Student: The target is the LigA subunit domain-containing protein of an extradiol ring-cleavage dioxygenase (LigAB) from Chloroflexota, possibly just one domain of it: MSVYAIHKLLWLSEEDSEFRARLQSDPEEAMKGFAFTAEEVQALRNGDVHTLHQWGVSNFLMRVMPMHGLFGMTNETYRERIGKESPRLQV

The starting binder is a nanobody, numbered sequentially along its chain: QVKLQQSGGGLVQPGGSLRLSCAASESFSRRYFAGWYRQAPGNQRELVATIDSRGNTDYADSVKGRFTISRDNAKNTVYLQMNNLEPGDTAVYYCNLMLLDSSRRVYGYWGQGTQVTVSS

The two are predicted to dock like this:
């Protein structure tokens, strides 16, 4: 369920330029419109695409993050974090 | 309020094939994002495949080359063709549909779930 909320946010940010602008300028307020857990808010806030991928977030949708600079992401940070991706859990 | 009715699924031997269907009660409009998710007992729900209104697809690495997502817009239906099934594909499969309405809100809908069992 929660992973799905992340998909909704990412897809809306791609499809709706007004929401995308709000997410870019005030991400904490924009996230309030979604049913996120604290853990999910933290992962988004930190641009933690490694954790998002482990949770099963679509790689197709995650690319929206660096594409529009969401949560401070750049193409460089995305490649660093997703390219180091490990299927192993951090238990 | 869109309803998603799933069909297909069942018990199949390893190497077999199944086709899942997910019929929506409303016409697919111009902006949608559809997908299949699956959940095995004791595991988190995982993404299997997605398709958007432009025909872009994405697949989980574990199913690439074996599964194909497709749609029939005239029937408002999304399909998942599953070939070369393995015991690790055993799960409940859920279809999901995201729609963007004229008020610029995303509405998400889930099918009821369809059991797929690949017996060894």
């Amino acid at each position: 369920m929660s992973v799905y909320a992340i998909h909704k946010l990412l897809w809306l940010s791609e499809e709706d330029s007004e929401f995308r602008a709000r997410l870019q300028s005030d991400p904490e307020e924009a996230m309030k419109g979604f049913a996120f857990t604290a853990e999910e808010v933290q992962a988004l806030r930190n641009g933690d695409v490694h954790t998002l991928h482990q949770w099963g977030v679509s790689n197709f949708l995650m690319r929206v993050m660096p594409m529009h600079g969401l949560f401070g992401m750049t193409n460089e940070t995305y490649r660093e974090r997703i390219g180091k991706e490990s299927p192993r859990l951090q238990v | 309020q869109v309803k998603l009715q799933q069909s297909g699924g069942g018990l199949v031997q390893p190497g077999g094939s199944l086709r899942l269907s997910c019929a929506a009660s409303e016409s697919f409009s111009r902006r949608y994002f559809a997908g299949w998710y699956r959940q095995a007992p004791g595991n988190q729900r995982e993404l299997v495949a997605t398709i958007d209104s432009r025909g872009n697809t994405d697949y989980a690495d574990s199913v690439k080359g074996r599964f194909t997502i497709s749609r029939d817009n005239a029937k408002n239906t999304v399909y998942l063709q599953m070939n070369n099934l393995e015991p690790g594909d055993t799960a409940v499969y859920y279809c999901n549909l995201m729609l963007l309405d004229s008020s610029r809100r995303v509405y998400g809908y889930w099918g009821q779930g369809t059991q797929v069992t690949v017996s060894s």

Where do they meet?

Tutor: On a largely helical surface. The target offers Tyr4, His7, Lys8, Trp11 and Leu12, then acidic Glu15, Asp16 and Glu18, with Ser58, Asn59, Phe60 and Leu61 forming another patch. The nanobody uses both its CDR loops and its framework. All structures and binding effects here are computed, so however plausible, they remain predictions. Each design makes one swap in the incumbent, the best binder so far.

Student: What happens with Phe33Leu? In CDR1, the phenylalanine rests against the target's Trp11, Phe60 and Leu61.

Tutor: The design ranks better and becomes the incumbent. Leucine keeps Trp11 and Leu61 but lets go of Phe60. Meanwhile binder Asn96 gains a hydrogen bond to target Tyr4, and binder Leu100 reaches target Glu15. A smaller hydrophobic group may let the surfaces settle together.

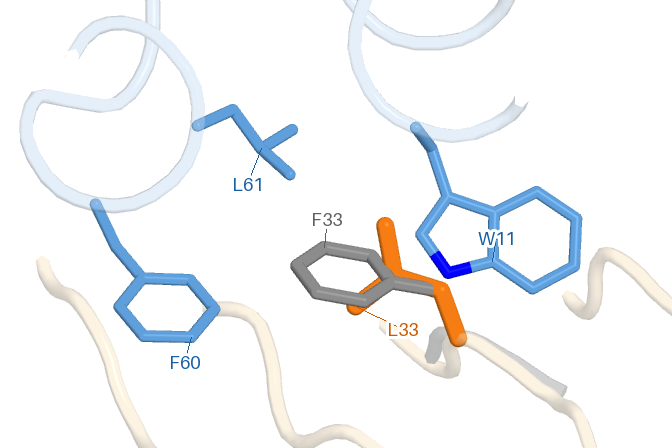
Phe33Leu beside target Trp11, Phe60 and Leu61, with the old side chain gray, the new one orange and target residues blue. These views use one predicted model apiece and draw its polar contacts as dashes; only those that persist from model to model count as bonds in the text.

Student: And Asp58Val in CDR2? The aspartate hydrogen-bonds to the target's Ser58 and the backbone of Asn59 and Phe60, and also leans on Phe60.

Tutor: Computed binding goes down sharply. Valine still touches Phe60, but its side chain cannot form hydrogen bonds, which probably explains the drop. Binder Leu47 also loses target Ser58.

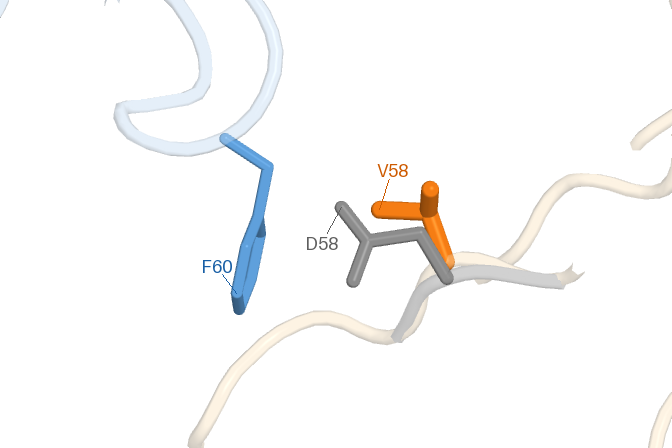
Asp58Val near target Phe60, with the old binder laid onto the new pose.

Student: What about Tyr32Trp, where the CDR1 tyrosine only grazes target Trp11?

Tutor: That is computed to be favorable, so it is carried forward. The new ring also just grazes Trp11, while binder Leu100 gains target Asp16 and binder Val106 loses Trp11. These contacts offer no clear explanation.

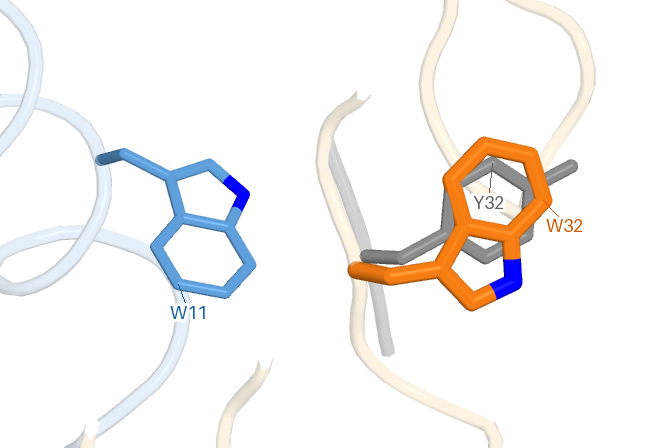
Tyr32Trp with target Trp11.

Student: In CDR3, Arg104 forms salt bridges with the target's Asp16 and Glu18 and lies against Glu18. How does Arg104Lys fare?

Tutor: It is less likely to bind, by the model. Lysine keeps the charge but loses the bridges, merely brushing Asp16, and binder Leu100 loses Asp16 too. Arginine's longer reach and broad guanidinium group seem better suited to spanning these carboxylates.

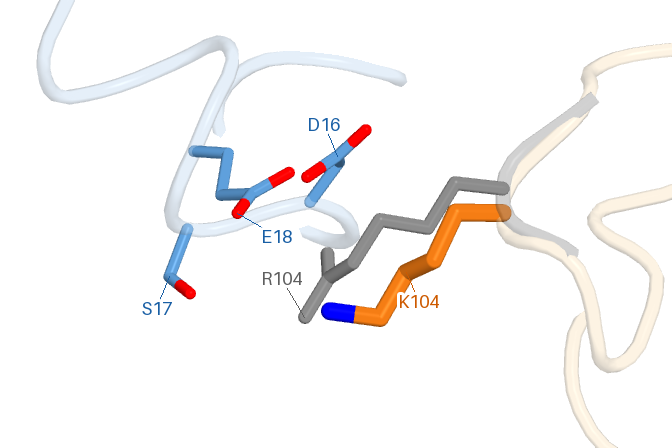
Arg104Lys with target Asp16, Ser17 and Glu18.

Student: Asn56 in CDR2 sits against target Phe60. What does Asn56Tyr do?

Tutor: It ranks worse. Tyrosine also sits against Phe60. Binder Leu33 picks up target Leu61 and binder Val106 regains Trp11, while binder Leu100 loses Asp16. The cause is unclear, but placing a ring beside a ring evidently guarantees nothing.

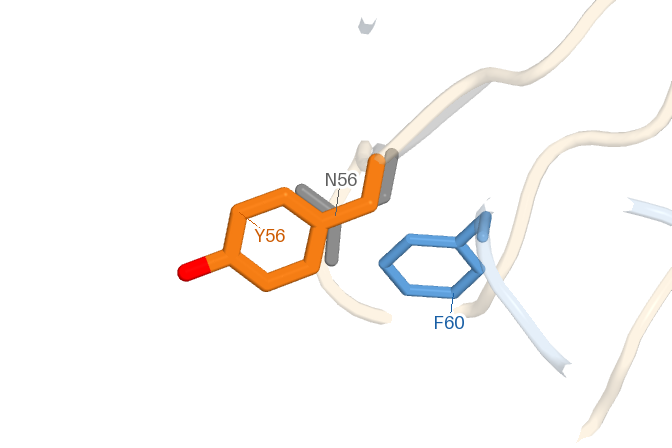
Arranged beside target Phe60, the Asn56Tyr swap.

Student: And Arg54Asn, also in CDR2? The arginine has a salt bridge to target Glu15.

Tutor: The swap is computed to be unfavorable. Asparagine, shorter and neutral, makes no lasting contact with the target. Binder Arg31 now touches Glu15, but apparently cannot make up for the missing charge pair.

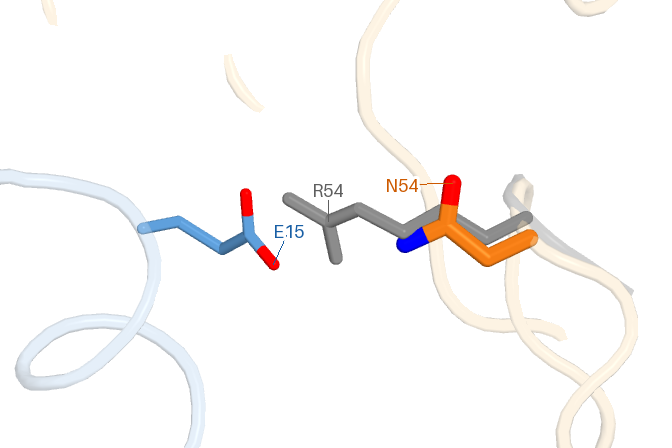
Arg54Asn with target Glu15.

Student: How about Asp58Phe, replacing the aspartate that hydrogen-bonds to target Ser58, Asn59 and Phe60?

Tutor: Computed binding goes down. The ring meets Phe60, but the hydrogen bonds vanish, and binder Asn56 and Leu100 lose contacts. Gains elsewhere, including binder Gln44 against target Trp55, don't offset that. As with valine, hydrophobic contact seems a poor substitute for a carboxylate accepting hydrogen bonds.

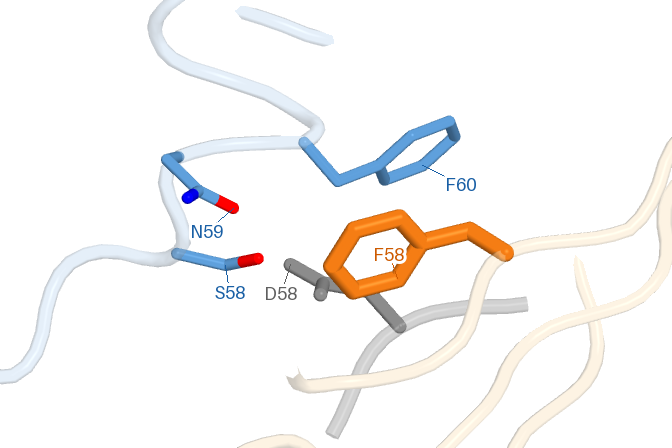
Asp58Phe with target Ser58, Asn59 and Phe60.

Student: Asp52 in CDR2 hardly touches target Phe60. What comes of Asp52Pro?

Tutor: The design ranks far worse. Proline has no stable target contact, but losing so faint a touch hardly explains the size of the drop. Proline restricts the backbone and lacks an amide hydrogen, so it may disturb the loop that carries binder Arg54 and Asp58.

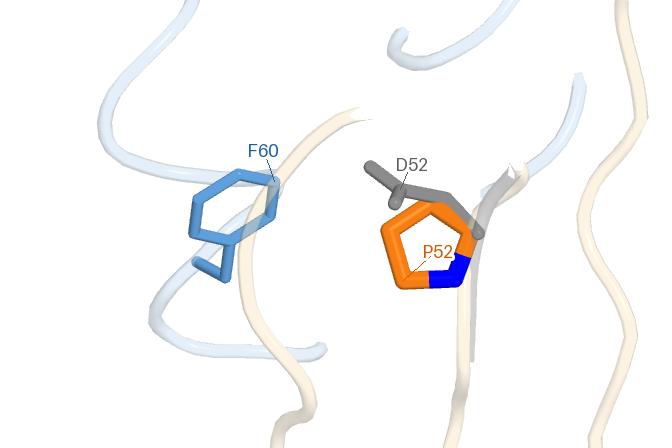
Asp52Pro near target Phe60.

Student: What of Gly108Asp in CDR3? In the incumbent, the glycine has only a glancing contact with target Tyr4.

Tutor: This design is more likely to bind, by the model, and takes over as incumbent. The aspartate nestles against Tyr4, hydrogen-bonds to it and forms a salt bridge with target Lys8. Binder Tyr37 also settles against target His7. The likely benefit is a carboxylate placed between a hydrogen-bond donor and a positive charge, where glycine had no side chain to offer.

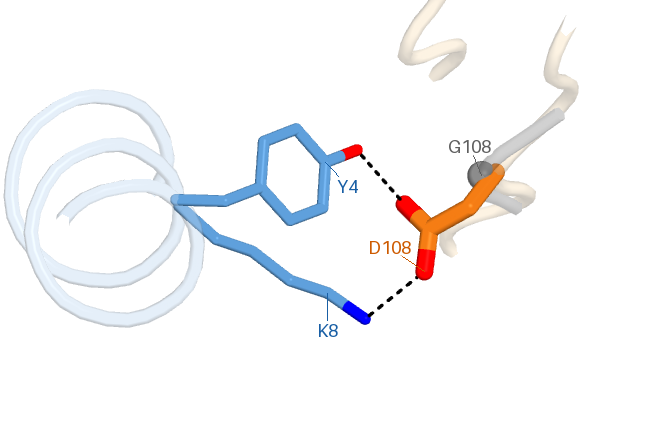
Gly108Asp with target Tyr4 and Lys8.

Student: Nearby, Val106 lies against the target's Lys8 and Leu12. And Val106Leu?

Tutor: Computed binding is about unchanged, so valine stays. Leucine keeps Lys8 and trades Leu12 for Trp11, while binder Leu100 takes up Leu12. It looks like an even exchange of hydrophobic contacts.

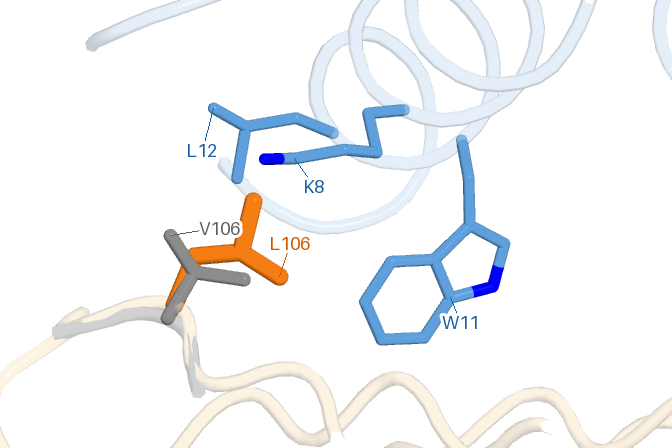
Val106Leu with target Lys8, Trp11 and Leu12.

Student: What about Ser103Gly, at a CDR3 position with no consistent target contact?

Tutor: It ranks about level, and serine is kept. Glycine makes no such contact either, though binder Arg31 comes against target Glu15. The serine side chain probably contributes little.

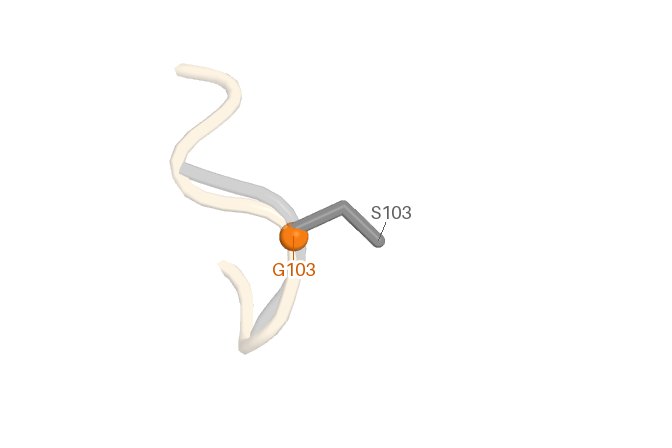
Ser103Gly, with no target residue close enough to be drawn.

Student: And Asp52Asn, again starting from that faint touch on target Phe60?

Tutor: It is computed to be roughly neutral, and the incumbent stands. Asparagine brushes Phe60 just as aspartate does. Their shapes are similar, so the negative charge itself seems dispensable.

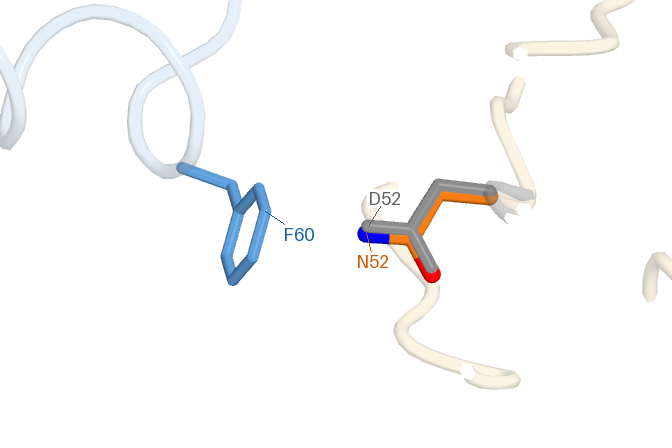
Asp52Asn near target Phe60.

Student: The binder's Trp32 only skims target Trp11. What does Trp32Leu give?

Tutor: A design much less likely to bind, by the model. Leucine skims Trp11 too, so the contacts don't account for it. With tryptophan ahead of tyrosine and leucine far behind tryptophan, a large aromatic may be supporting the binder's own loops.

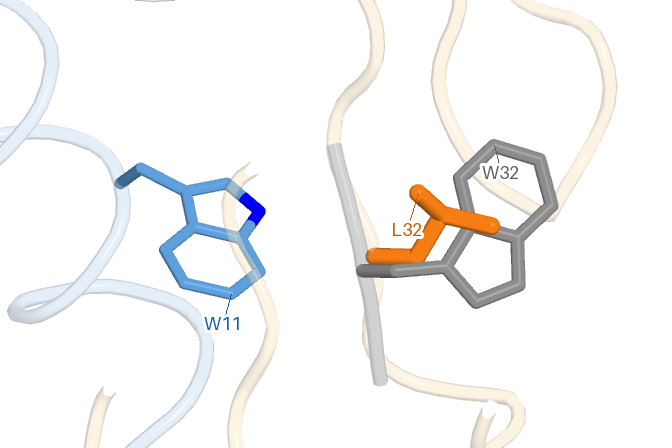
Trp32Leu with target Trp11.

Student: How does Asp52Tyr do, in place of the aspartate that grazes target Phe60?

Tutor: It is computed to be strongly unfavorable. Tyrosine makes fuller contact with Phe60, but the pose shifts. Binder Arg54 gains a salt bridge to target Glu14, while binder Tyr37, Gln44 and Asn96 lose interactions with target His7, Met1 and Tyr4, respectively. The ring may be too bulky. Taken with proline and asparagine, this suggests the position needs something small and polar.

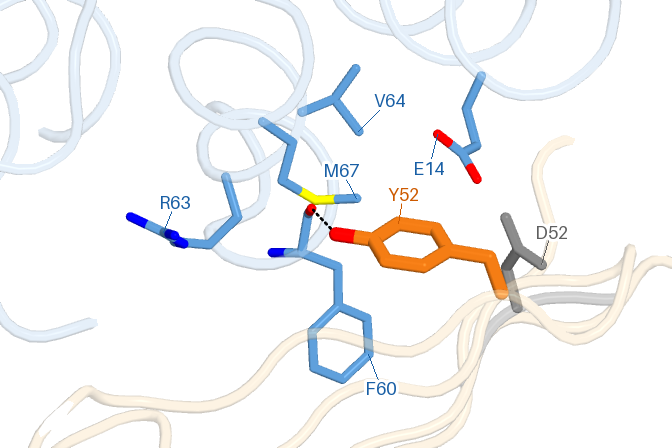
Asp52Tyr with target Glu14, Phe60, Arg63, Val64 and Met67, the old binder laid onto the new pose.

Student: Met98 in CDR3 fits against the target's Tyr4, Lys8 and Trp11. What about Met98Tyr?

Tutor: Computed binding falls. Tyrosine retains Lys8 and Trp11 but not Tyr4. Binder Asn96 also loses Tyr4, hydrogen bond included, and binder Val106 loses Lys8. Flexible methionine probably follows the helix surface in a way a rigid ring cannot.

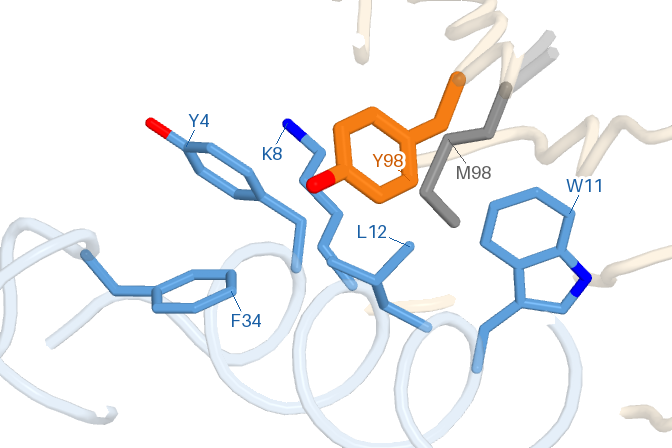
Met98Tyr with target Tyr4, Lys8, Trp11, Leu12 and Phe34.

Student: And Leu99Ile next door, where leucine scarcely meets target Trp11?

Tutor: The design ranks about the same, so leucine remains. Isoleucine is equally marginal against Trp11, and exchanging similar hydrophobic groups here seems to matter little.

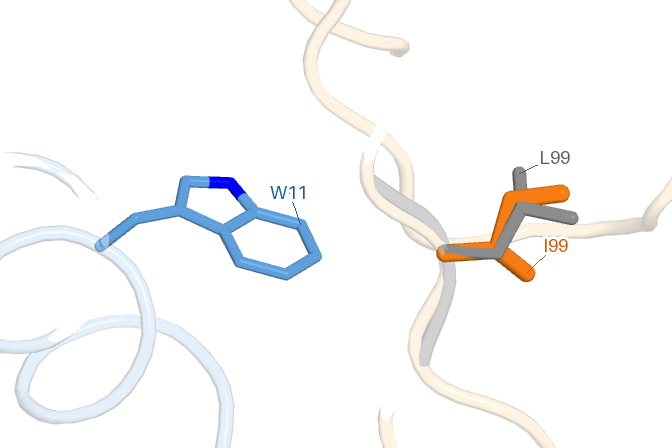
Leu99Ile near target Trp11.

Student: Which design comes out best overall?

Tutor: The one carrying Phe33Leu, Tyr32Trp and Gly108Asp. It ranks far better than the start, and its interface is predicted with confidence: QVKLQQSGGGLVQPGGSLRLSCAASESFSRRWLAGWYRQAPGNQRELVATIDSRGNTDYADSVKGRFTISRDNAKNTVYLQMNNLEPGDTAVYYCNLMLLDSSRRVYDYWGQGTQVTVSS

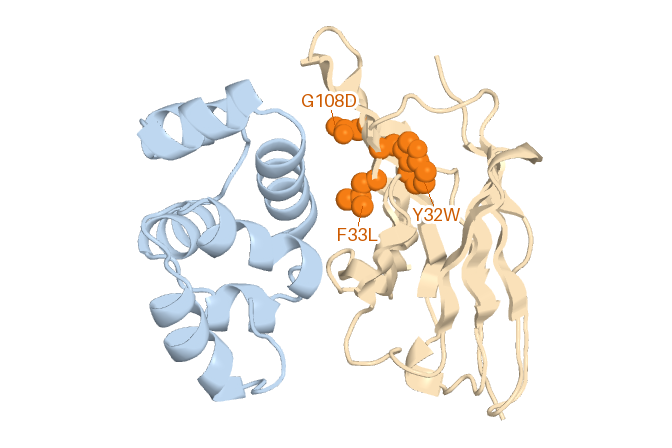
The whole final complex, target pale blue and binder pale orange, with side chains that differ from the start as orange spheres.

Student: So what does this target want from a binder?

Tutor: The predictions favor nonaromatic hydrophobic side chains along the target's Tyr4 to Leu12 stretch: binder Leu33, Met98 and Leu100 against Trp11, and valine or leucine at 106. Framework Tyr37, Leu47 and Trp110 add contacts around target Tyr4 and His7, though no swap tests them.

Around that core, they favor well-matched polar groups. Binder Arg54 and Arg104 pair with the target's acidic Glu15, Asp16 and Glu18. Binder Asp108 engages target Tyr4 and Lys8, with binder Asn96 also bonding to Tyr4, and binder Asp58 hydrogen-bonds to the target's Ser58 to Phe60 segment. Tryptophan at binder position 32 and aspartate or asparagine at 52 are preferred despite minimal contact.

The predictions argue against hydrophobic replacements for binder Asp58, lysine at 104, asparagine at 54, tyrosine at 52, 56 or 98, proline at 52 and leucine at 32. In particular, none of the aromatic rings introduced against target Phe60 improves computed binding.